# Substitutions in a minibinder against a cyanobacterial peptidase A2 domain protein

The target is a peptidase A2 domain-containing protein from Cyanophyceae, and the sequence used may be just one domain of it.

Target sequence: MGEVRVTVKLINATDEKLINRGLLNPNLLRVYETQALVDTGATHAVIPMNIVQLLGLKISGQQIAEFADSRQEVVGLTSSVIIQIEGLDTIQTALVTGSEVLIGQTVLEDLNLLVDCRGERLTLNSKTS

The binder is a 63-residue minibinder that meets it with an N-terminal loop and two helices.

Starting binder sequence: EFEFDDDEEDFVKEAFDYLMDYYNFLKKKGDPKDEEPMKELKEQMQKLIEWFERKNEKKKKKQ

Structure prediction before any mutation:
């Protein structure tokens, strides 16, 4: 299977907000770096519970997820997380499920990235420029 | 700056609760390296308590 994986840096956006307001020391910013699977069949980013907990993200909502086999699952939604890929940043909420970080269409579209399955990498979409 | 306008009470309450949760997260972990961060979190929480005390004193005088 020609999987596309990319190094991502996940940053607790609430920590950063409080740091910017002078309420939290910058050295307390919670960050996690990992390999994420790029899944063009997924709309939303996915972060496993153990990583959500390490980052101190809050679970502030519920969403019904529907999978290809018509199975439905109620999953949590994170508080805002900054997802950084190759120096590009996007702020997302993510579904709390699974065993690895997934990057879906909302991240790819916001960062203007294309999936190159043959090269097993992400490339910048320069089509509109 | 951590100084807040009187109409920011809800934000200050939310920030206090967040800092308390972060403090408790570190306390539960029990890592000795977190002793100084925990002290810093307590100091920040104390500043917010003092802000509430000043606001409450202002409210009493308005009676």
């Amino acid at each position: 299977m020609g999987e596309v994986r990319v190094t991502v840096k996940l940053i607790n956006a609430t920590d950063e907000k409080l740091i910017n307001r002078g309420l939290l020391n910058p050295n307390l910013l919670r960050v996690y770096e990992t390999q994420a699977l790029v899944d063009t069949g997924a709309t939303h980013a996915v972060i496993p519970m153990n990583i959500v907990q390490l980052l101190g993200l809050k679970i502030s909502g519920q969403q019904i997820a529907e999978f290809a086999d018509s199975r439905q699952e109620v999953v949590g939604l994170t508080s805002s997380v900054i997802i950084q890929i190759e120096g590009l940043d996007t702020i997302q909420t993510a579904l709390v499920t699974g065993s690895e970080v997934l990057i879906g269409q909302t991240v790819l579209e916001d960062l203007n990235l294309l999936v190159d399955c043959r090269g097993e990498r992400l490339t910048l979409n320069s089509k509109t420029s | 700056e951590f100084e807040f306008d009187d109409d920011e009470e809800d934000f200050v309450k939310e920030a206090f609760d967040y800092l308390m949760d972060y403090y408790n997260f570190l306390k539960k972990k029990g890592d000795p390296k977190d002793e100084e961060p925990m002290k810093e979190l307590k100091e920040q929480m104390q500043k917010l308590i003092e802000w509430f005390e000043r606001k409450n004193e202002k409210k009493k005088k308005k009676q």

The target's site has four leucines (L18, L23, L24 and L28) among polar and charged residues, including N12, T14, D15, K17, R21, N25, N27, R30 and K58. At the start, the binder contacts it through F4 and E8 in the loop, F11, Y18, D21 and Y22 in helix 1, and P37, E40, L41, Q44 and L48 in helix 2.

Each trial makes substitutions in the template, the best binder so far, and is judged against it. All structures and outcomes are computed, with none measured in an experiment.

## Trial 1: E3N

Problem: What happens when E3N removes a negative charge from the binder's loop?

Solution: Computed binding goes up. Neither glutamate nor asparagine keeps a steady contact with the target here, but the neighbouring binder residue F2 now rests against target L23. The benefit may therefore be indirect, through the way the loop settles. E3N joins the template.

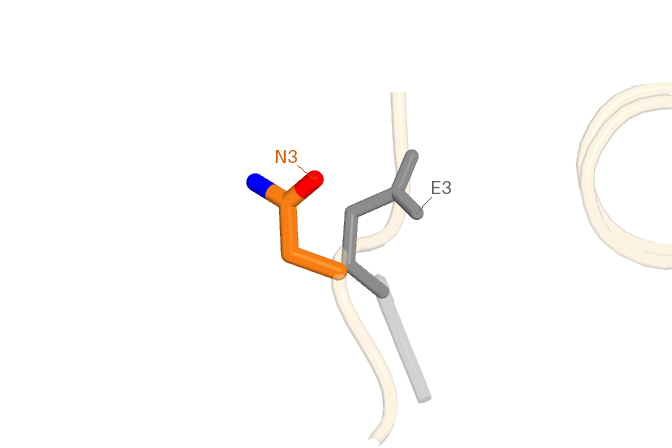
E3N, with the old side chain gray and the new one orange; target residues, blue in these close-ups, are here too distant to be drawn. These views use one predicted model apiece and draw its polar contacts as dashes; only those that persist from model to model count as bonds in the text.

## Trial 2: F11Y/L48M

Problem: How does the binder fare with F11Y/L48M, a hydroxyl added in helix 1 and a more flexible side chain in helix 2?

Solution: The pair is predicted to be damaging. Binder F11 lies against target L18, R21 and L23, whereas tyrosine keeps only the last two. M48 meets target L23 as leucine does. The hydroxyl may fit poorly among the leucines, though neither substitution is tested alone. The template stays.

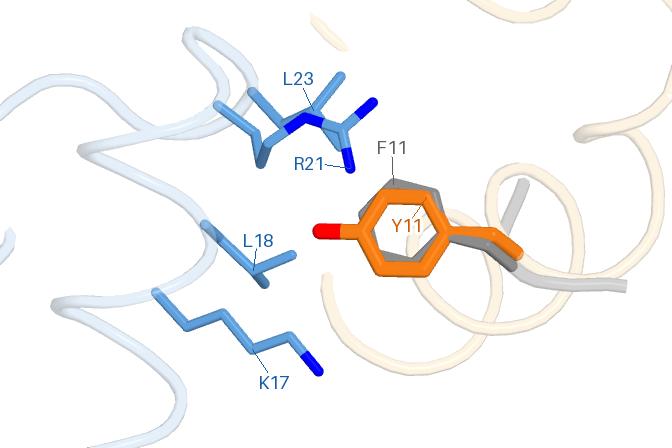
F11Y beside target K17, L18, R21 and L23.

## Trial 3: F4L/Y22G

Problem: What follows when F4L/Y22G takes one aromatic ring from the loop and another from helix 1?

Solution: Computed binding goes down sharply, and the variant has no reliable placement on the target. In the template, which is retained, F4 covers target R21 and L23, while Y22 lies against target L24, L28 and R30 and hydrogen-bonds to the L28 backbone. Glycine offers no side chain for this and may also loosen the helix.

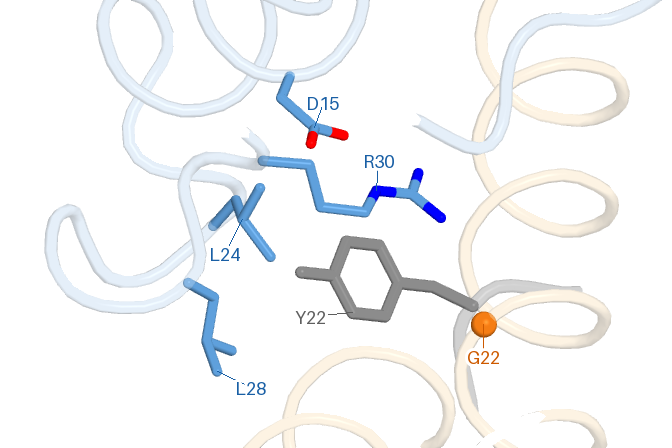
Y22G with target D15, L24, L28 and R30.

## Trial 4: F4L/A15E

Problem: What does F4L/A15E do, pairing the same loop substitution with a new charge in helix 1?

Solution: It is predicted to be severely damaging and is dropped. Binder A15 only grazes target L18 and L23, so glutamate would plausibly crowd a charge against two hydrophobic side chains, while F4L removes a ring from target R21 and L23. No dependable bound structure emerges to confirm this.

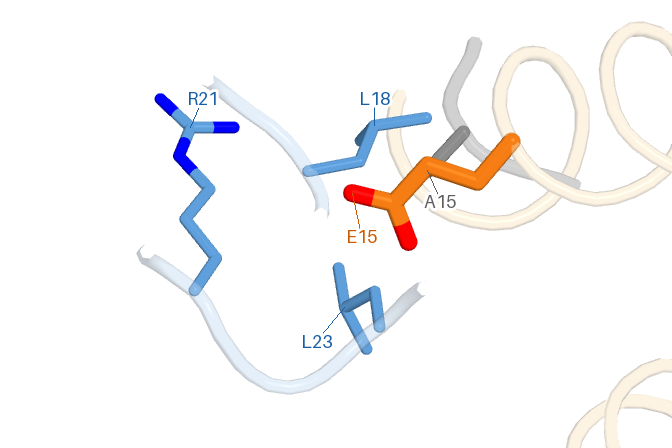
A15E near target L18, R21 and L23.

## Trial 5: F2N/Y18F

Problem: Which way does F2N/Y18F move the design, making the loop more polar and helix 1 less so?

Solution: Computed binding goes down. Binder Y18 hydrogen-bonds to target N12, D15 and R30 and leans on target T14, L18 and K58. Phenylalanine touches target T14, D15 and L18 but, lacking the hydroxyl, makes none of those bonds. N2 hardly reaches target L23, and binder Q44 loses a hydrogen bond to the target G22 backbone. Both substitutions may contribute, and neither is kept.

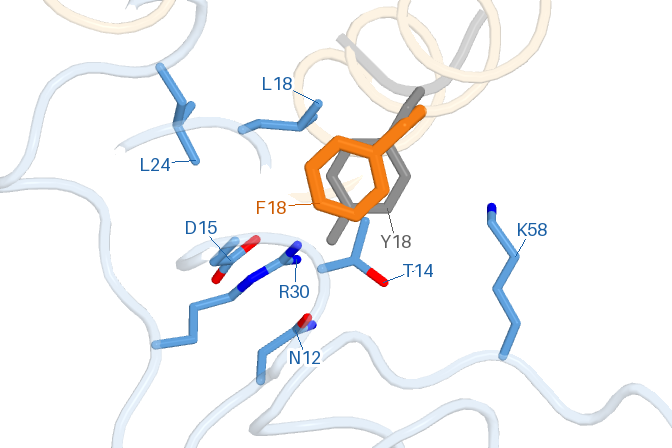
Y18F among target N12, T14, D15, L18, L24, R30 and K58.

## Trial 6: F11R/Y22E

Problem: What is the effect of F11R/Y22E, two charges in place of two helix 1 aromatics?

Solution: The predicted damage is large, and the binder cannot be placed with confidence. Between them, the template's F11 and Y22 contact all four leucines of the target site. Charged side chains are probably poor partners for that surface. The template is unchanged.

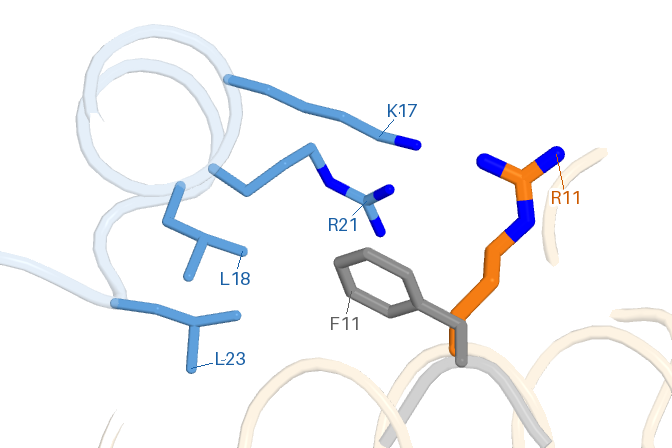
F11R, with the variant laid onto the earlier design's pose, beside target K17, L18, R21 and L23.

## Trial 7: E8F/L48V

Problem: How does the design respond to E8F/L48V, an aromatic in the loop and a shorter side chain in helix 2?

Solution: Computed binding goes far down. Binder E8 forms a salt bridge with target R21, whereas F8 finds no lasting partner. V48 only brushes target L23, and binder F2 and F4 come away from it, suggesting that the salt bridge holds the loop in place. Binder E40 also shifts its hydrogen bond from target N25 to N27. The pair is discarded.

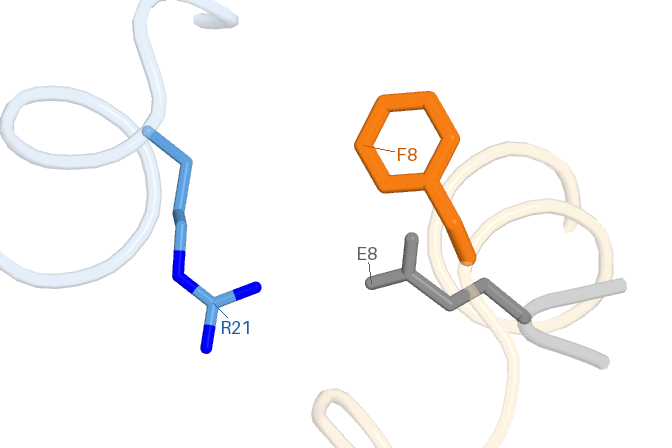
E8F next to target R21.

## Trial 8: F11Q/D21G

Problem: What comes of F11Q/D21G, which puts an amide and a glycine into helix 1?

Solution: This is predicted to be strongly damaging. The binder adopts a different pose, in which Q11 touches target T14 and hydrogen-bonds to target K17, leaving the phenylalanine's place on target L18, R21 and L23. G21 cannot form the aspartate's salt bridge with target K58. The new contacts apparently fail to replace the old, and the template stands.

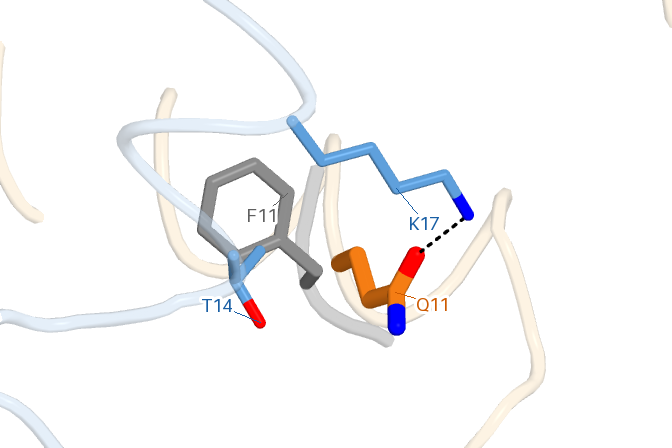
F11Q, with the old binder laid onto the new pose, beside target T14 and K17.

## Trial 9: E8L

Problem: What happens when E8L alone makes this loop position hydrophobic?

Solution: Computed binding goes down steeply, so E8 stays. Leucine loses the salt bridge with target R21 and gains no steady contact. Binder F4 also leaves target L23, and binder E40 and Q44 lose hydrogen bonds to target N25 and G22, respectively. As a single substitution, this supports the idea that the charge pair positions more than its own residue.

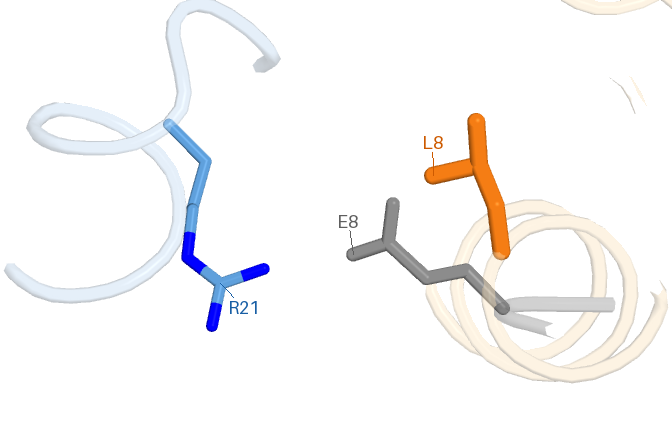
E8L next to target R21.

## Trial 10: F11E/Y18Q

Problem: How does F11E/Y18Q fare, with an acid and an amide in helix 1?

Solution: It is predicted to be highly damaging and yields no trustworthy pose. Glutamate would bring a charge to target L18 and L23, where the template has a ring. Glutamine can form hydrogen bonds, but is probably too short to reach target N12, D15 and R30 as tyrosine does. Neither is carried forward.

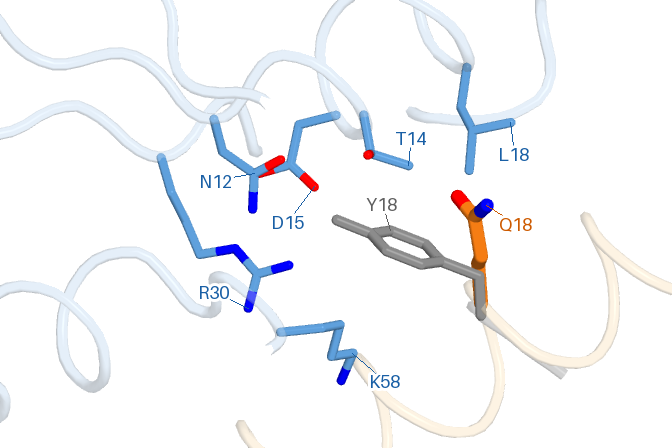
Y18Q, with the variant laid onto the earlier design's pose, among target N12, T14, D15, L18, R30 and K58.

## Trial 11: F4L

Problem: What does the loop substitution F4L do by itself?

Solution: Computed binding goes down, and F4 is retained. Phenylalanine spans target R21 and L23, while leucine just skims R21. Binder L48 loses its contact with target L23 as well. The setback is smaller than in trials 3 and 4, which implies that Y22G and A15E add harm of their own.

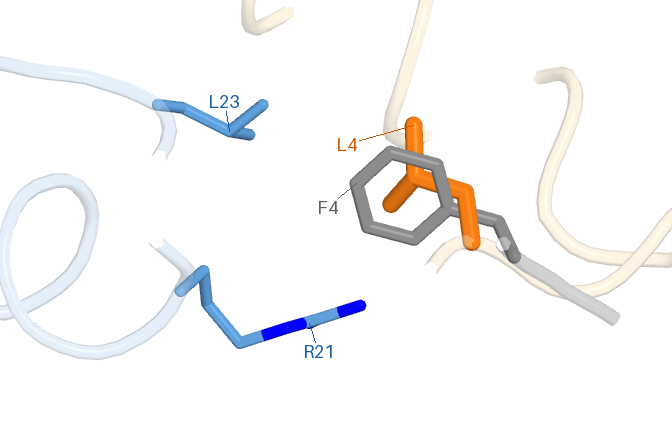
F4L with target R21 and L23.

## Trial 12: Y22W/Q44K

Problem: What results from Y22W/Q44K, a larger ring in helix 1 and a positive charge in helix 2?

Solution: The pair is predicted to be advantageous. W22 gives up the hydrogen bond to the target L28 backbone, but keeps contact with target L24, L28 and R30 and adds D15. K44 retains glutamine's hydrogen bond to the target G22 backbone, loses the one to L23, and lies along target L24 as well as L23. Binder D21 loses its salt bridge with target K58. Broader packing seems to outweigh these polar losses, though the credit cannot be divided. Both enter the template.

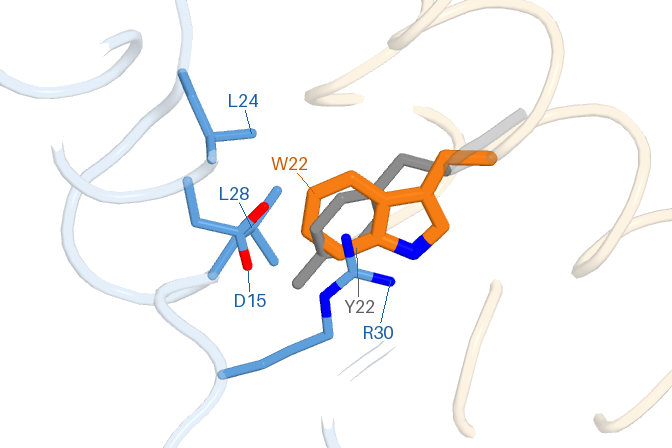
Y22W with target D15, L24, L28 and R30.

## Trial 13: F2L/W22H

Problem: Where does F2L/W22H lead, with smaller side chains in both the loop and helix 1?

Solution: Computed binding goes down markedly. L2 keeps target L23 but loses G22. H22 restores the hydrogen bond to the target L28 backbone but no longer reaches target D15, and binder L41 parts from target L28. Binder L19 gains contact with target L23 and L24, and the salt bridge to target K58 returns, evidently without compensating. Ring size at position 22 may matter more than these polar bonds. The template remains.

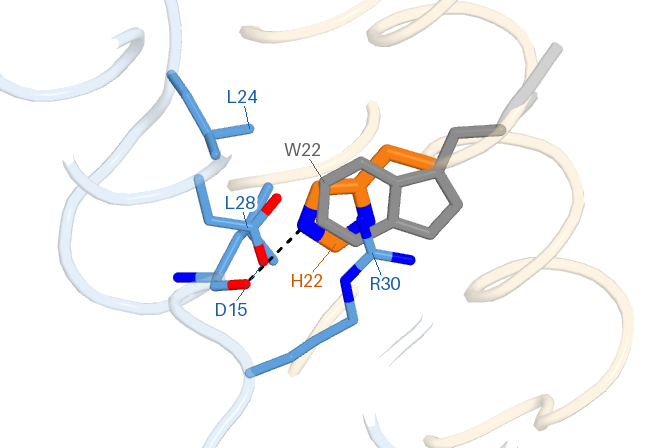
W22H with target D15, L24, L28 and R30.

## Trial 14: F2G/D21M

Problem: What if F2G/D21M removes a loop side chain and swaps a helix 1 acid for methionine?

Solution: The combination is predicted to be very damaging and is set aside. G2 loses the phenylalanine's contacts with target G22 and L23. M21 settles against target K58, which aspartate scarcely reaches, and binder W22 gains a hydrogen bond to target D15. However, binder Y18, L41 and L48 lose contact with target K58, L28 and L23, respectively. Thinner hydrophobic coverage is a likely cause.

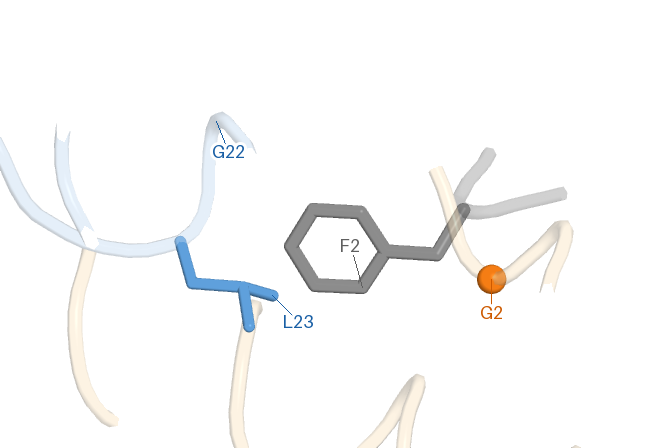
F2G beside target G22 and L23.

## Trial 15: V12A

Problem: How does trimming a helix 1 side chain with V12A affect the design?

Solution: Computed binding goes down by a wide margin. Neither residue has a steady target contact, so the contacts do not explain the result. Valine may support the binder's own fold, and it stays in the template.

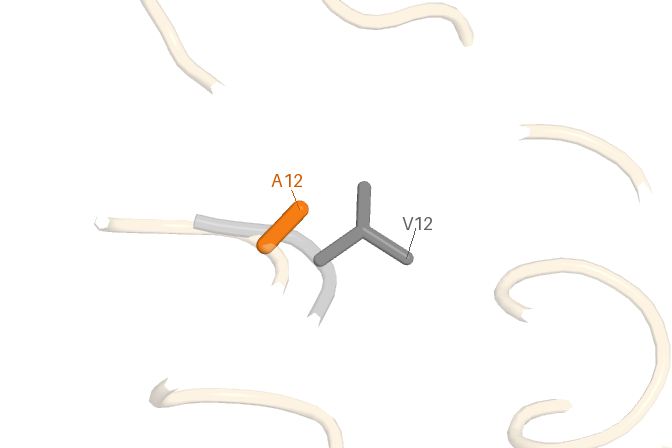
V12A, with no target residue near enough to be drawn.

## Trial 16: F2L/L48I

Problem: What is the outcome of F2L/L48I, exchanging hydrophobic side chains in the loop and helix 2?

Solution: Computed binding goes up. L2 and I48 both contact target L23, as their predecessors do. Position 2 lets go of target G22, and binder K44 now presses against it. A subtly better fit around target L23 is plausible. The result also points to W22H as the likelier source of damage in trial 13, although F2L is never tested alone. Both substitutions are adopted.

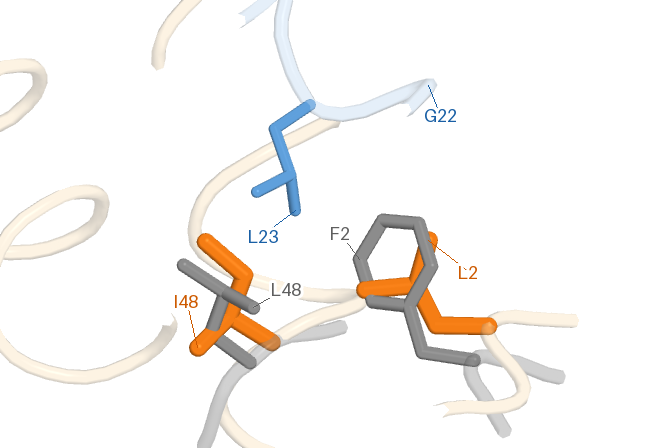
F2L/L48I around target G22 and L23.

## Trial 17: F11Q/Y18F

Problem: What does F11Q/Y18F bring, with one helix 1 position made more polar and another less?

Solution: Heavy damage is predicted, with no credible bound arrangement. The template's F11 contacts target K17, L18, R21 and L23, and its Y18 hydrogen-bonds to target N12, D15 and R30. Losing the first ring and the second's hydroxyl probably weakens two anchors at once. The pair is rejected.

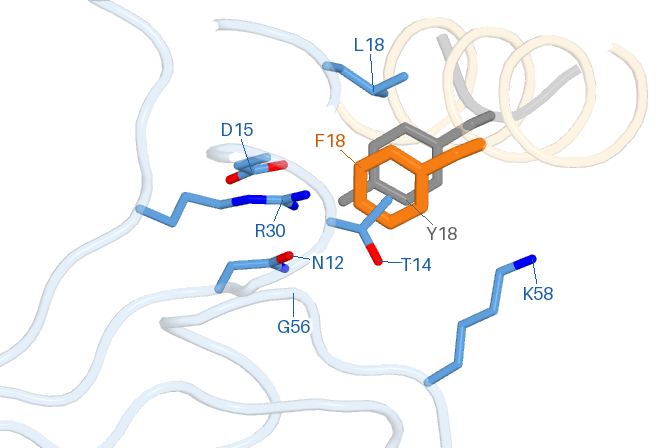
Y18F among target N12, T14, D15, L18, R30, G56 and K58.

## Trial 18: E8D/Y18V

Problem: How does E8D/Y18V perform, shortening the loop's acid and putting a branched side chain in helix 1?

Solution: Computed binding goes down greatly, and the binder's position is uncertain. Aspartate keeps the charge but may fall short of target R21. Valine cannot supply the tyrosine's hydrogen bonds to target N12, D15 and R30. Their separate effects are unknown, and the template holds.

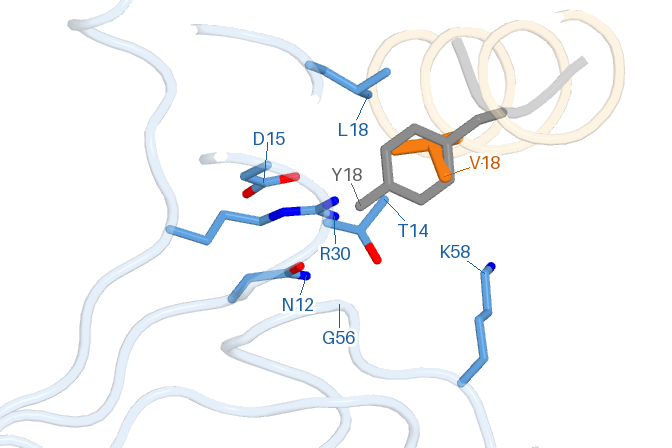
Y18V among target N12, T14, D15, L18, R30, G56 and K58.

## The final design

The best design is the template from trial 16, carrying F2L/E3N/Y22W/Q44K/L48I. Its computed binding is far better than that of the starting binder, and its interface is predicted with confidence.

Final binder sequence: ELNFDDDEEDFVKEAFDYLMDWYNFLKKKGDPKDEEPMKELKEKMQKIIEWFERKNEKKKKKQ

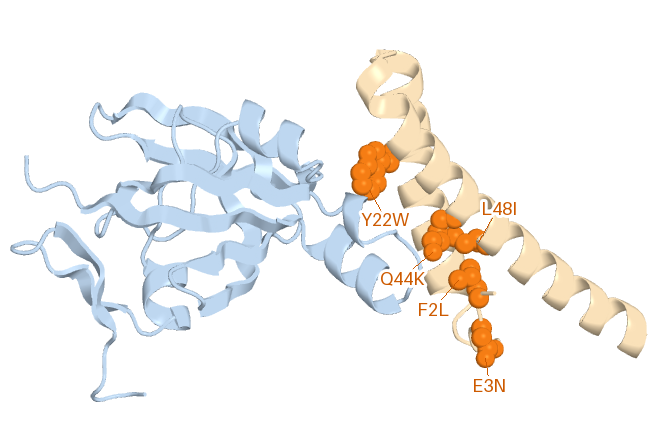
The whole final complex, with the target pale blue, the binder pale orange and side chains that differ from the start as orange spheres.

## What this target wants from a binder

The predictions favor three aromatics along binder helix 1. Phenylalanine at 11 covers target L18 and L23, tyrosine at 18 hydrogen-bonds to target N12, D15 and R30, and a large ring at 22, tryptophan in the best design, spans target D15, L24, L28 and R30. The evidence for all three comes from paired substitutions. Single substitutions support glutamate at 8 for the salt bridge with target R21, phenylalanine at 4, and valine at 12, despite its lack of steady target contact.

They also favor surrounding target L23 with nonpolar surface, supplied by binder L2, F4, F11, I48 and the long side chain of K44. Binder P37 and L41 cover target L28, and E40 hydrogen-bonds to target N25 and N27. The salt bridge to target K58 appears dispensable.

The predictions argue against small or charged replacements for the helix 1 aromatics, added polarity at 11, loss of the hydroxyl at 18, a hydrophobic residue at 8, glutamate at 15, and a polar or absent side chain at 2.